Client: The target is the RNA polymerase sigma-24 subunit, ECF subfamily, from Thioalkalivibrio: MATWFAQRRLRQKVCDLRPQMYRMAFAWCHDAALADDLVQEAMMKALTRLKSLQDESALKAWVFRIMTNCYRDWGRRQKDTVDVDSMELPCEDCPEMQTERNRMVSDVHRAMAQLSADHRQVVSLVDLEGFAYAEVSEVLDVPIGTVMSRLSRARAQLKKVLLEQQADQGQAADGPHLQVVRNRHG

The starting binder is: SREERKRRMEEELRAWVERVRARAERAVREAAERGASGEEVEEERLLARFLVPAAPVIARAMLERLQ

Co-folded model of the target and the binder:
Amino acid sequence: MATWFAQRRLRQKVCDLRPQMYRMAFAWCHDAALADDLVQEAMMKALTRLKSLQDESALKAWVFRIMTNCYRDWGRRQKDTVDVDSMELPCEDCPEMQTERNRMVSDVHRAMAQLSADHRQVVSLVDLEGFAYAEVSEVLDVPIGTVMSRLSRARAQLKKVLLEQQADQGQAADGPHLQVVRNRHG
Amino acid sequence: SREERKRRMEEELRAWVERVRARAERAVREAAERGASGEEVEEERLLARFLVPAAPVIARAMLERLQ
Repeated sequence: MATWFAQRRLRQKVCDLRPQMYRMAFAWCHDAALADDLVQEAMMKALTRLKSLQDESALKAWVFRIMTNCYRDWGRRQKDTVDVDSMELPCEDCPEMQTERNRMVSDVHRAMAQLSADHRQVVSLVDLEGFAYAEVSEVLDVPIGTVMSRLSRARAQLKKVLLEQQADQGQAADGPHLQVVRNRHG
Repeated sequence: SREERKRRMEEELRAWVERVRARAERAVREAAERGASGEEVEEERLLARFLVPAAPVIARAMLERLQ
């Protein structure tokens, strides 16, 4: 069995997934340091366990499953305070573009932070990365019907959050949705 | 090389941002063609208005890590 060369090729394929892994991890966390940690942990686990992979055509879904498990384990141990306040600051080379980018970065981060981890994952996999529902089912290790229902709920929640942001910016008089008045003191 | 990896990352991110935009815009068009209610089409537009800028926000954060 000449598996050494095959394993070396698979290791390179895992490394080639790094950019896509970072995109997803950052979409979940909006924290570059945490995203780096998640990707590093997932890469380590994937490379260490690579010999157990039975079907090379499943490599991508298998690697992403490892990363989603890392994220879920991290989230299980954390409080719900990792959100808007950990947002990265944009470049300062163009003040007007900086102001618009700052508003867009804040709106995007705030909306994603209001989703549960499960909802962020399905939105990121489907709407940002374009995974087919069957691929998401493999990545998240849930039935495809669960993928579809979870995505529907996640999109509904996201739309609700976005409508509330829009009403706040348009001086809505219907009553504040109060997310910006969390009254945090520290 | 570091410069080559940066160029590959920039190309990959640009292509990814365009894929997100195209998918989001297609979803709005398909809802309209399906005869969805005006409210449903507007909800799809709202989602697209989030997704389209979300991709470049993420892409920029990744590229800043490569500097």

All structures and binding effects here are inferred by computation, not observed.

Does the mutant with E44Q, P53Q and M62Q weaken or strengthen the binder's association with the target?

Consultant: It is predicted to strengthen it, and becomes the baseline. All three swaps lie in the binder's second helix. Q62 gives up methionine's contact with target R23 but hydrogen bonds to the backbone of target P19. Q44 now grazes target K159, and Q53 lightly meets M104 and V108. Removing a proline may also steady the helix, though no swap can be credited alone.

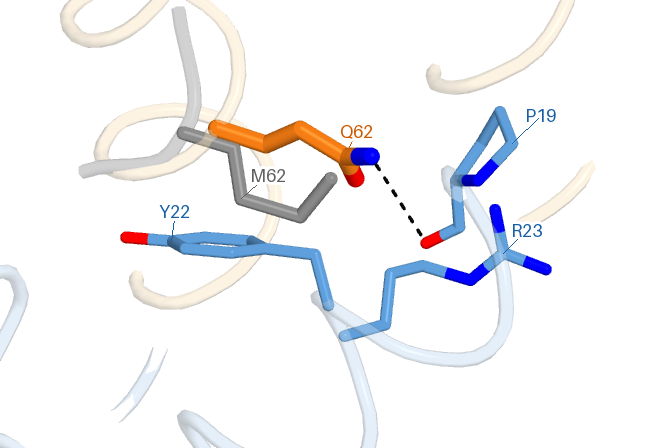
M62Q is shown near target P19, Y22 and R23, with the old side chain gray, the new one orange and target residues blue. Here and below, any dashes link polar atoms that lie close in one sampled model; the text follows the consensus of the predictions, so the two can differ.

Client: What's the effect of L13V, L51K and Q62M on binding?

Consultant: Negative, by prediction, so the baseline stays. In the first helix, the shorter V13 loses leucine's contact with target R23. In the second, M62 forfeits the bond to target P19. K51 gains a salt bridge to target D127, but puts a charge against the greasy L128, which may cost more than it earns.

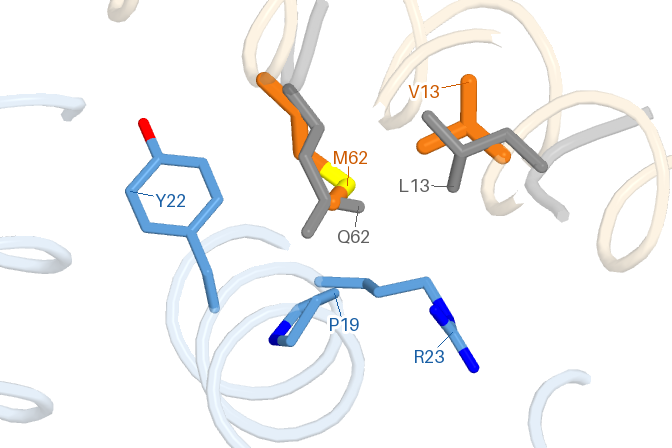
Q62M and L13V are shown with target P19, Y22 and R23.

Client: Would W16Y hurt how this binder sticks to the target?

Consultant: No, likely no real effect, and W16 stays. This first-helix tryptophan lies against target R23, L128 and E129, hydrogen bonding to E129 and the L128 backbone. Tyrosine keeps R23 and E129 but lets go of L128, which binder I58 picks up. A smaller aromatic that can still donate a hydrogen bond seems adequate.

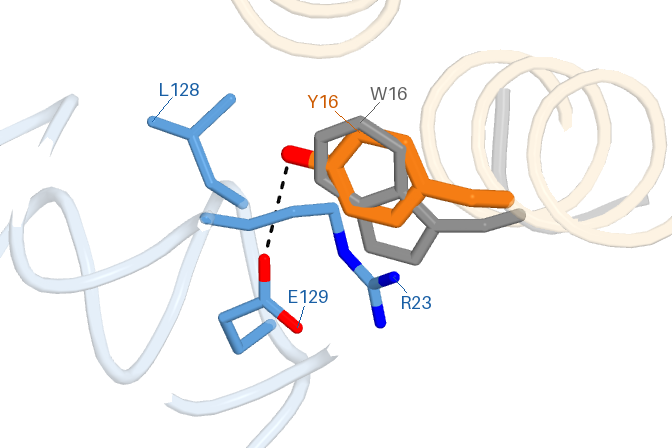
W16Y is shown with target R23, L128 and E129.

Client: Does Q44Y weaken or strengthen the association?

Consultant: Neither, in the predictions, so Q44 remains. Glutamine only brushes target K159, and tyrosine finds no lasting partner. There is apparently little to lose here, and nothing for the ring to rest on.

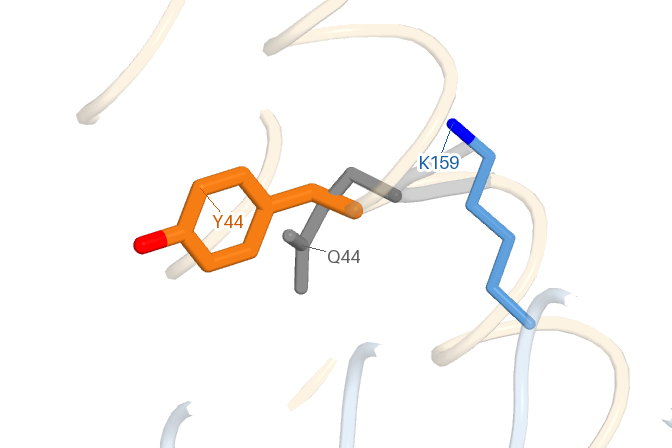
Q44Y is shown with target K159.

Client: What's the effect of R60E, A61E and Q62M?

Consultant: The prediction is neutral, and none is kept. Late in the second helix, E60 replaces a like-charge encounter with target R101 by a salt bridge. E61 trades alanine's contact with target F26 for a hydrogen bond to H109, while M62 exchanges the P19 bond for contact with target R23. Gains and losses may cancel, or each may be small.

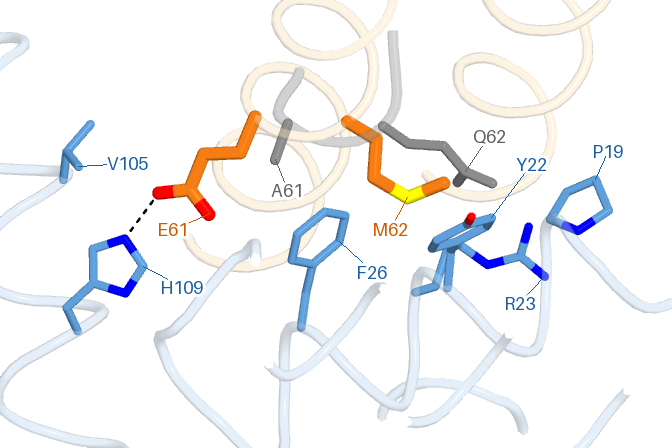
Q62M and A61E are shown with target P19, Y22, R23, F26, V105 and H109.

Client: Would L13F, R23T and R49L hurt binding?

Consultant: Yes, they're predicted to hurt, and are dropped. The binder's own R23, in the first helix, hydrogen bonds to the backbone of target D127 and L128 and touches G130. Threonine, probably too short, does none of this. F13 shifts from target R23 to P19, and L49 loses a faint contact with target Q166. A new salt bridge between binder E43 and target K159 doesn't rescue the mutant.

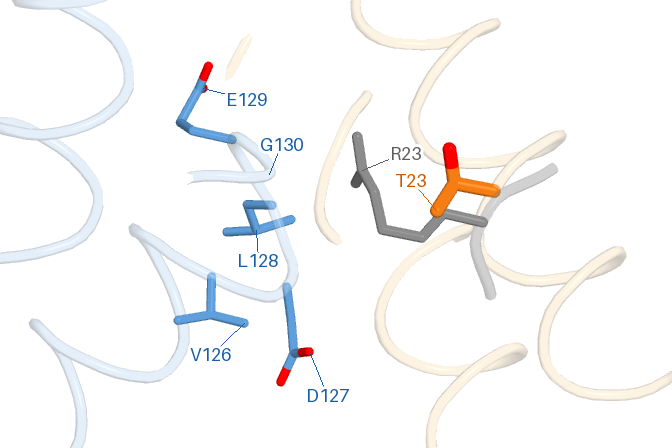
Binder R23T is shown with target V126, D127, L128, E129 and G130.

Client: Does P56Q weaken or strengthen the association?

Consultant: It should strengthen it, by prediction, and it joins the baseline. Proline has no stable target contact, and glutamine just skims target M104. Elsewhere, binder Q44 gains a hydrogen bond to target K159 and E43 moves from K159 to L163, while binder W16 and R23 each loosen a little. Such modest changes hardly explain the gain. Proline lacks the backbone NH that a helix uses for hydrogen bonding, so I infer that the second helix benefits from its removal.

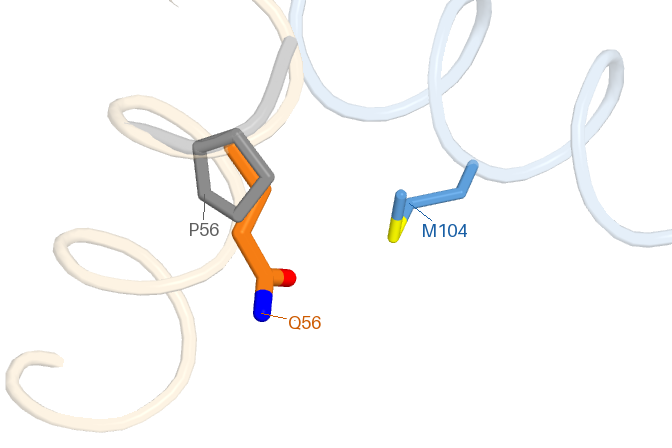
P56Q is shown with target M104.

Client: What's the effect of V20L, A55R and A61L?

Consultant: Negative, and strongly so in the predictions; the baseline stands. V20 in the first helix rests on target L128, whereas leucine only grazes D127. R55, from the second helix, presses on L128 and bonds to its backbone. Meanwhile binder W16 loses its hold on L128 and its hydrogen bond to E129. L61 still meets target F26. Larger side chains around L128 may be crowding out the tryptophan, though the swaps aren't separated.

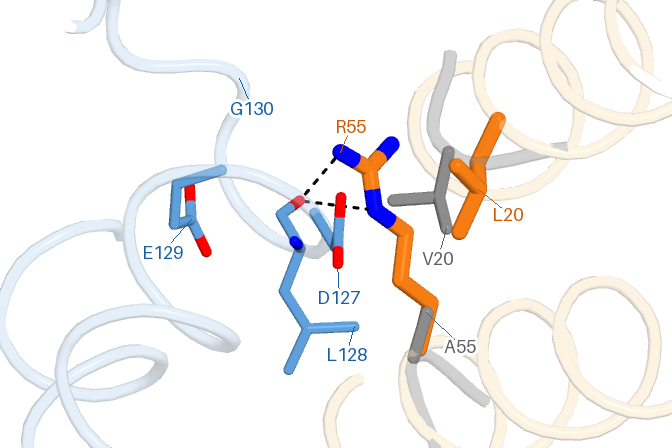
A55R and V20L are shown with target D127, L128, E129 and G130.

Client: Would F50W hurt how the binder sticks?

Consultant: No, the model suggests no real effect, so F50 stays. From the second helix, either ring nestles among target V108, A111, M112, L158 and L162. This hydrophobic pocket seems to have room for tryptophan without rewarding the extra bulk.

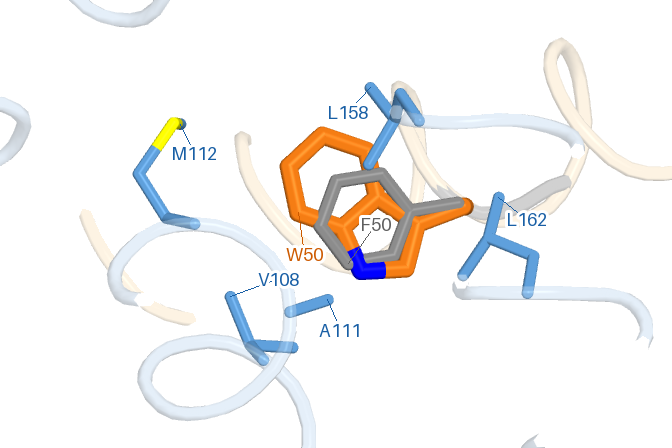
F50W is shown with target V108, A111, M112, L158 and L162.

Client: Do L13E, L46Y and Q62V weaken or strengthen the association?

Consultant: They're expected to do neither, and aren't adopted. E13 turns a light touch on target R23 into a salt bridge. Y46, in the second helix, keeps target L163 but leaves L162 for Q166. V62 touches target Y22 and R23 but cannot make glutamine's bond to P19. Binder M9 also loses target P19, and I58 loses F26. The charge pairing may offset that lost packing.

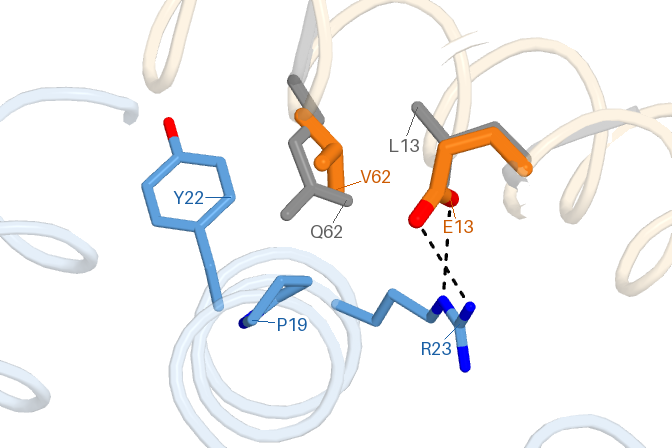
Q62V and L13E are shown with target P19, Y22 and R23.

Client: What's the effect of E43Y, A54S and A61V?

Consultant: Neutral, as computed, leaving the baseline unchanged. All are on the second helix. Y43 leans on target L163 as glutamate does, S54 sits more firmly against L128 than alanine, and V61 adds Y22 to the contact with F26. Slightly more contact here apparently buys nothing.

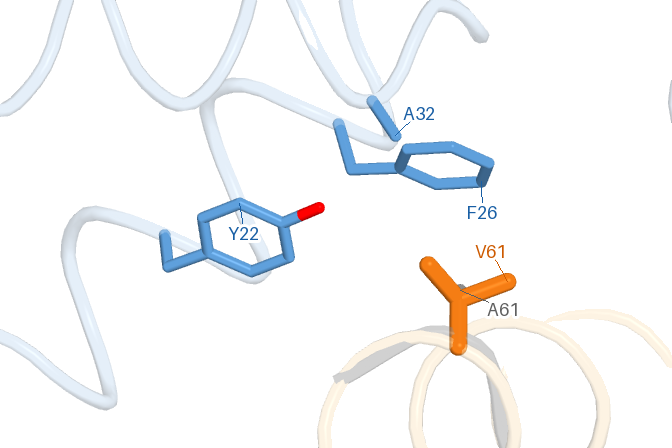
A61V is shown with target Y22, F26 and A32.

Client: Would Q53S, A61R and R65K hurt binding?

Consultant: No, probably no real effect in the model, and none is carried forward. S53 still touches target M104, and R61 still touches F26. Near the binder's C-terminus, K65 preserves arginine's contact with target Y22 and its salt bridge to D36, without the close approach to the positive R18. Keeping the same main partners plausibly explains the tie.

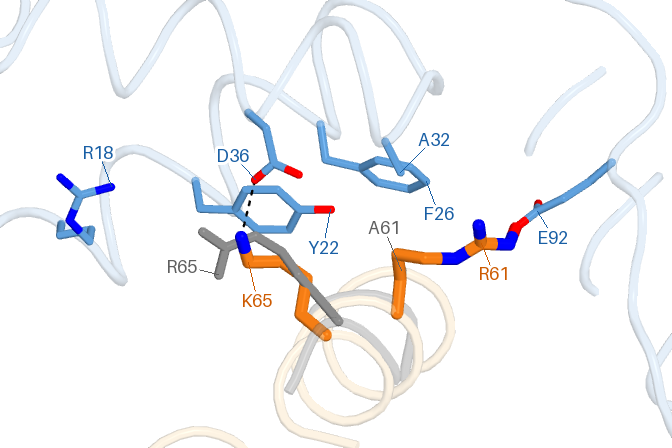
R65K and A61R are shown with target R18, Y22, F26, A32, D36 and E92.

Client: Do R23F, A54E and R60V weaken or strengthen the association?

Consultant: Neither, by prediction, so the baseline holds. Binder F23 lies against target D127 instead of bonding to its backbone. E54 reaches further than alanine, hydrogen bonding to target H30 and contacting V108, M112 and L128. V60 removes the like charge near target R101 but touches nothing consistently, and binder W16 shifts its packing from L128 toward E129. The contacts are rearranged for no clear profit.

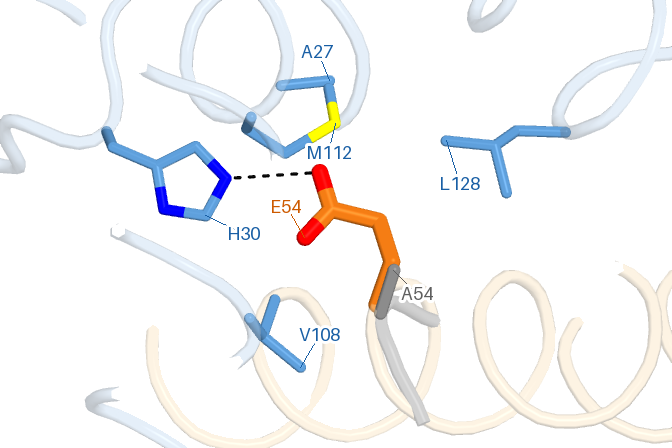
A54E is shown with target A27, H30, V108, M112 and L128.

Client: What's the effect of L47T, Q53M and R65N?

Consultant: Neutral is the prediction, and they're set aside. L47 in the second helix lies along target R155, L158 and K159, while the smaller threonine only skims L158, K159 and L162. M53 keeps target M104. N65 keeps Y22 and replaces the D36 salt bridge with a hydrogen bond, so a positive charge seems optional there. The contacts don't explain why thinner packing at 47 is tolerated.

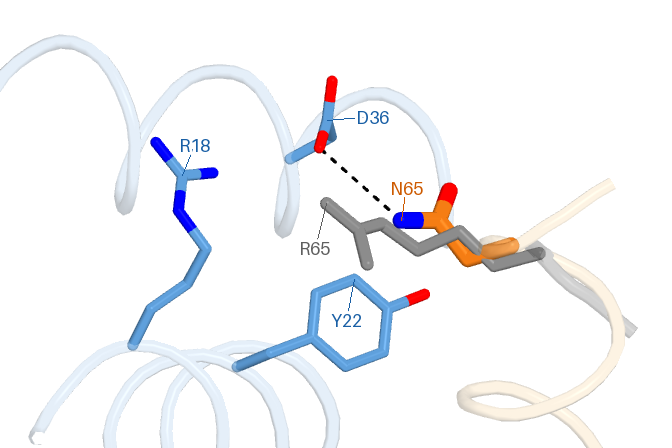
R65N is shown with target R18, Y22 and D36.

Client: Would V20I, R23E and A61P hurt how the binder sticks?

Consultant: Yes, they're expected to hurt, so the baseline stays. I20 keeps target L128 and P61 keeps F26, but binder E23 loses arginine's bond to the D127 backbone. Binder W16 also loses its hydrogen bond to E129, and L51 slips off L128. Glutamate may be repelled by the acidic D127 and E129, and proline may disturb the second helix; either could contribute.

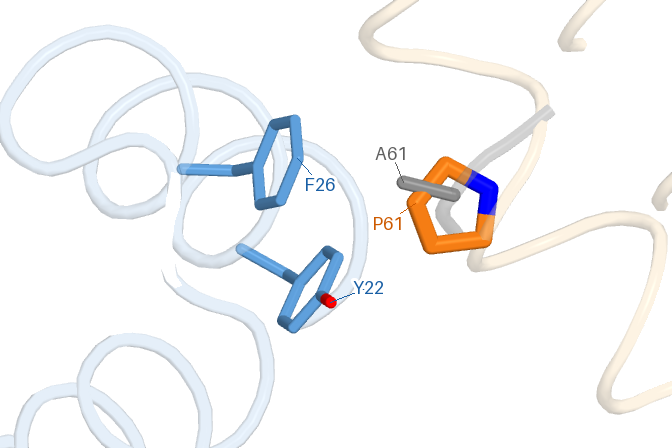
A61P is shown with target Y22 and F26.

Client: Do R23L, E43A and A61S weaken or strengthen the association?

Consultant: Neither, as modelled, and they aren't kept. Binder L23 rests on target D127, A43 touches K159 instead of L163, and S61 adds a hydrogen bond to Y22 while retaining F26. At binder position 23, the leucine and phenylalanine mutants keep touching D127 and hold level, while the threonine and glutamate mutants lose it and decline. That suggests the contact matters, although each includes other swaps.

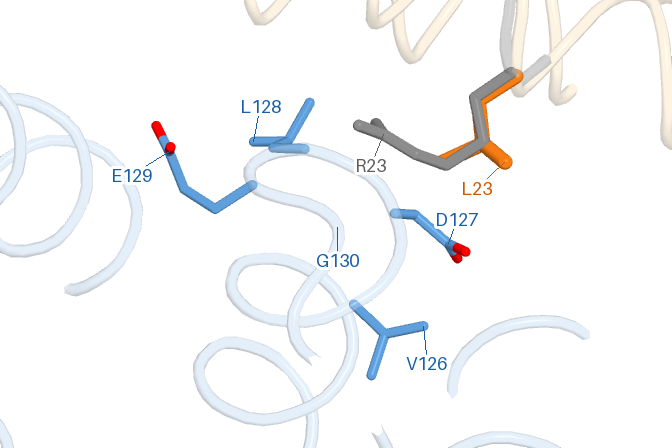
Binder R23L is shown with target V126, D127, L128, E129 and G130.

Client: Which design comes out best overall?

Consultant: The baseline carrying E44Q, P53Q, P56Q and M62Q, which is predicted to bind far better than the start, with a confidently modelled interface: SREERKRRMEEELRAWVERVRARAERAVREAAERGASGEEVEEQRLLARFLVQAAQVIARAQLERLQ

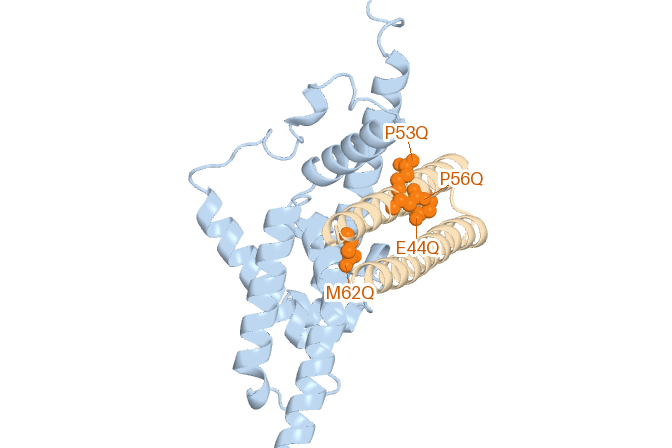
The whole final complex is shown with the target pale blue, the binder pale orange and side chains that differ from the start as orange spheres.

Client: So what does this target want from a binder?

Consultant: The predictions favor a second helix free of proline at 53, 56 and 61, presenting a hydrophobic face. A large aromatic at binder 50 fills the pocket between target V108 and L162, flanked by L46, L47 and V57, while binder I58 covers target R23, F26 and A27.

Around target D127 to E129, they favor a hydrogen-bonding aromatic at binder 16, valine at 20, leucine at 51, and arginine or a sizeable hydrophobic residue at 23. Toward the C-terminus, glutamine at 62 suits the P19 backbone, though it is replaceable, and 65 suits a side chain that can bond to target D36. Positions 43, 44, 54 and 60 look permissive, as does 61 for several residues.

They disfavor helix-breaking prolines, added bulk at 20 and 55 together, and losing contact at 23, though the last two lessons rest on combined swaps. No mutant that adds a salt bridge beats the baseline, so charge pairing looks less valuable than preserving the helix and the fit around target L128.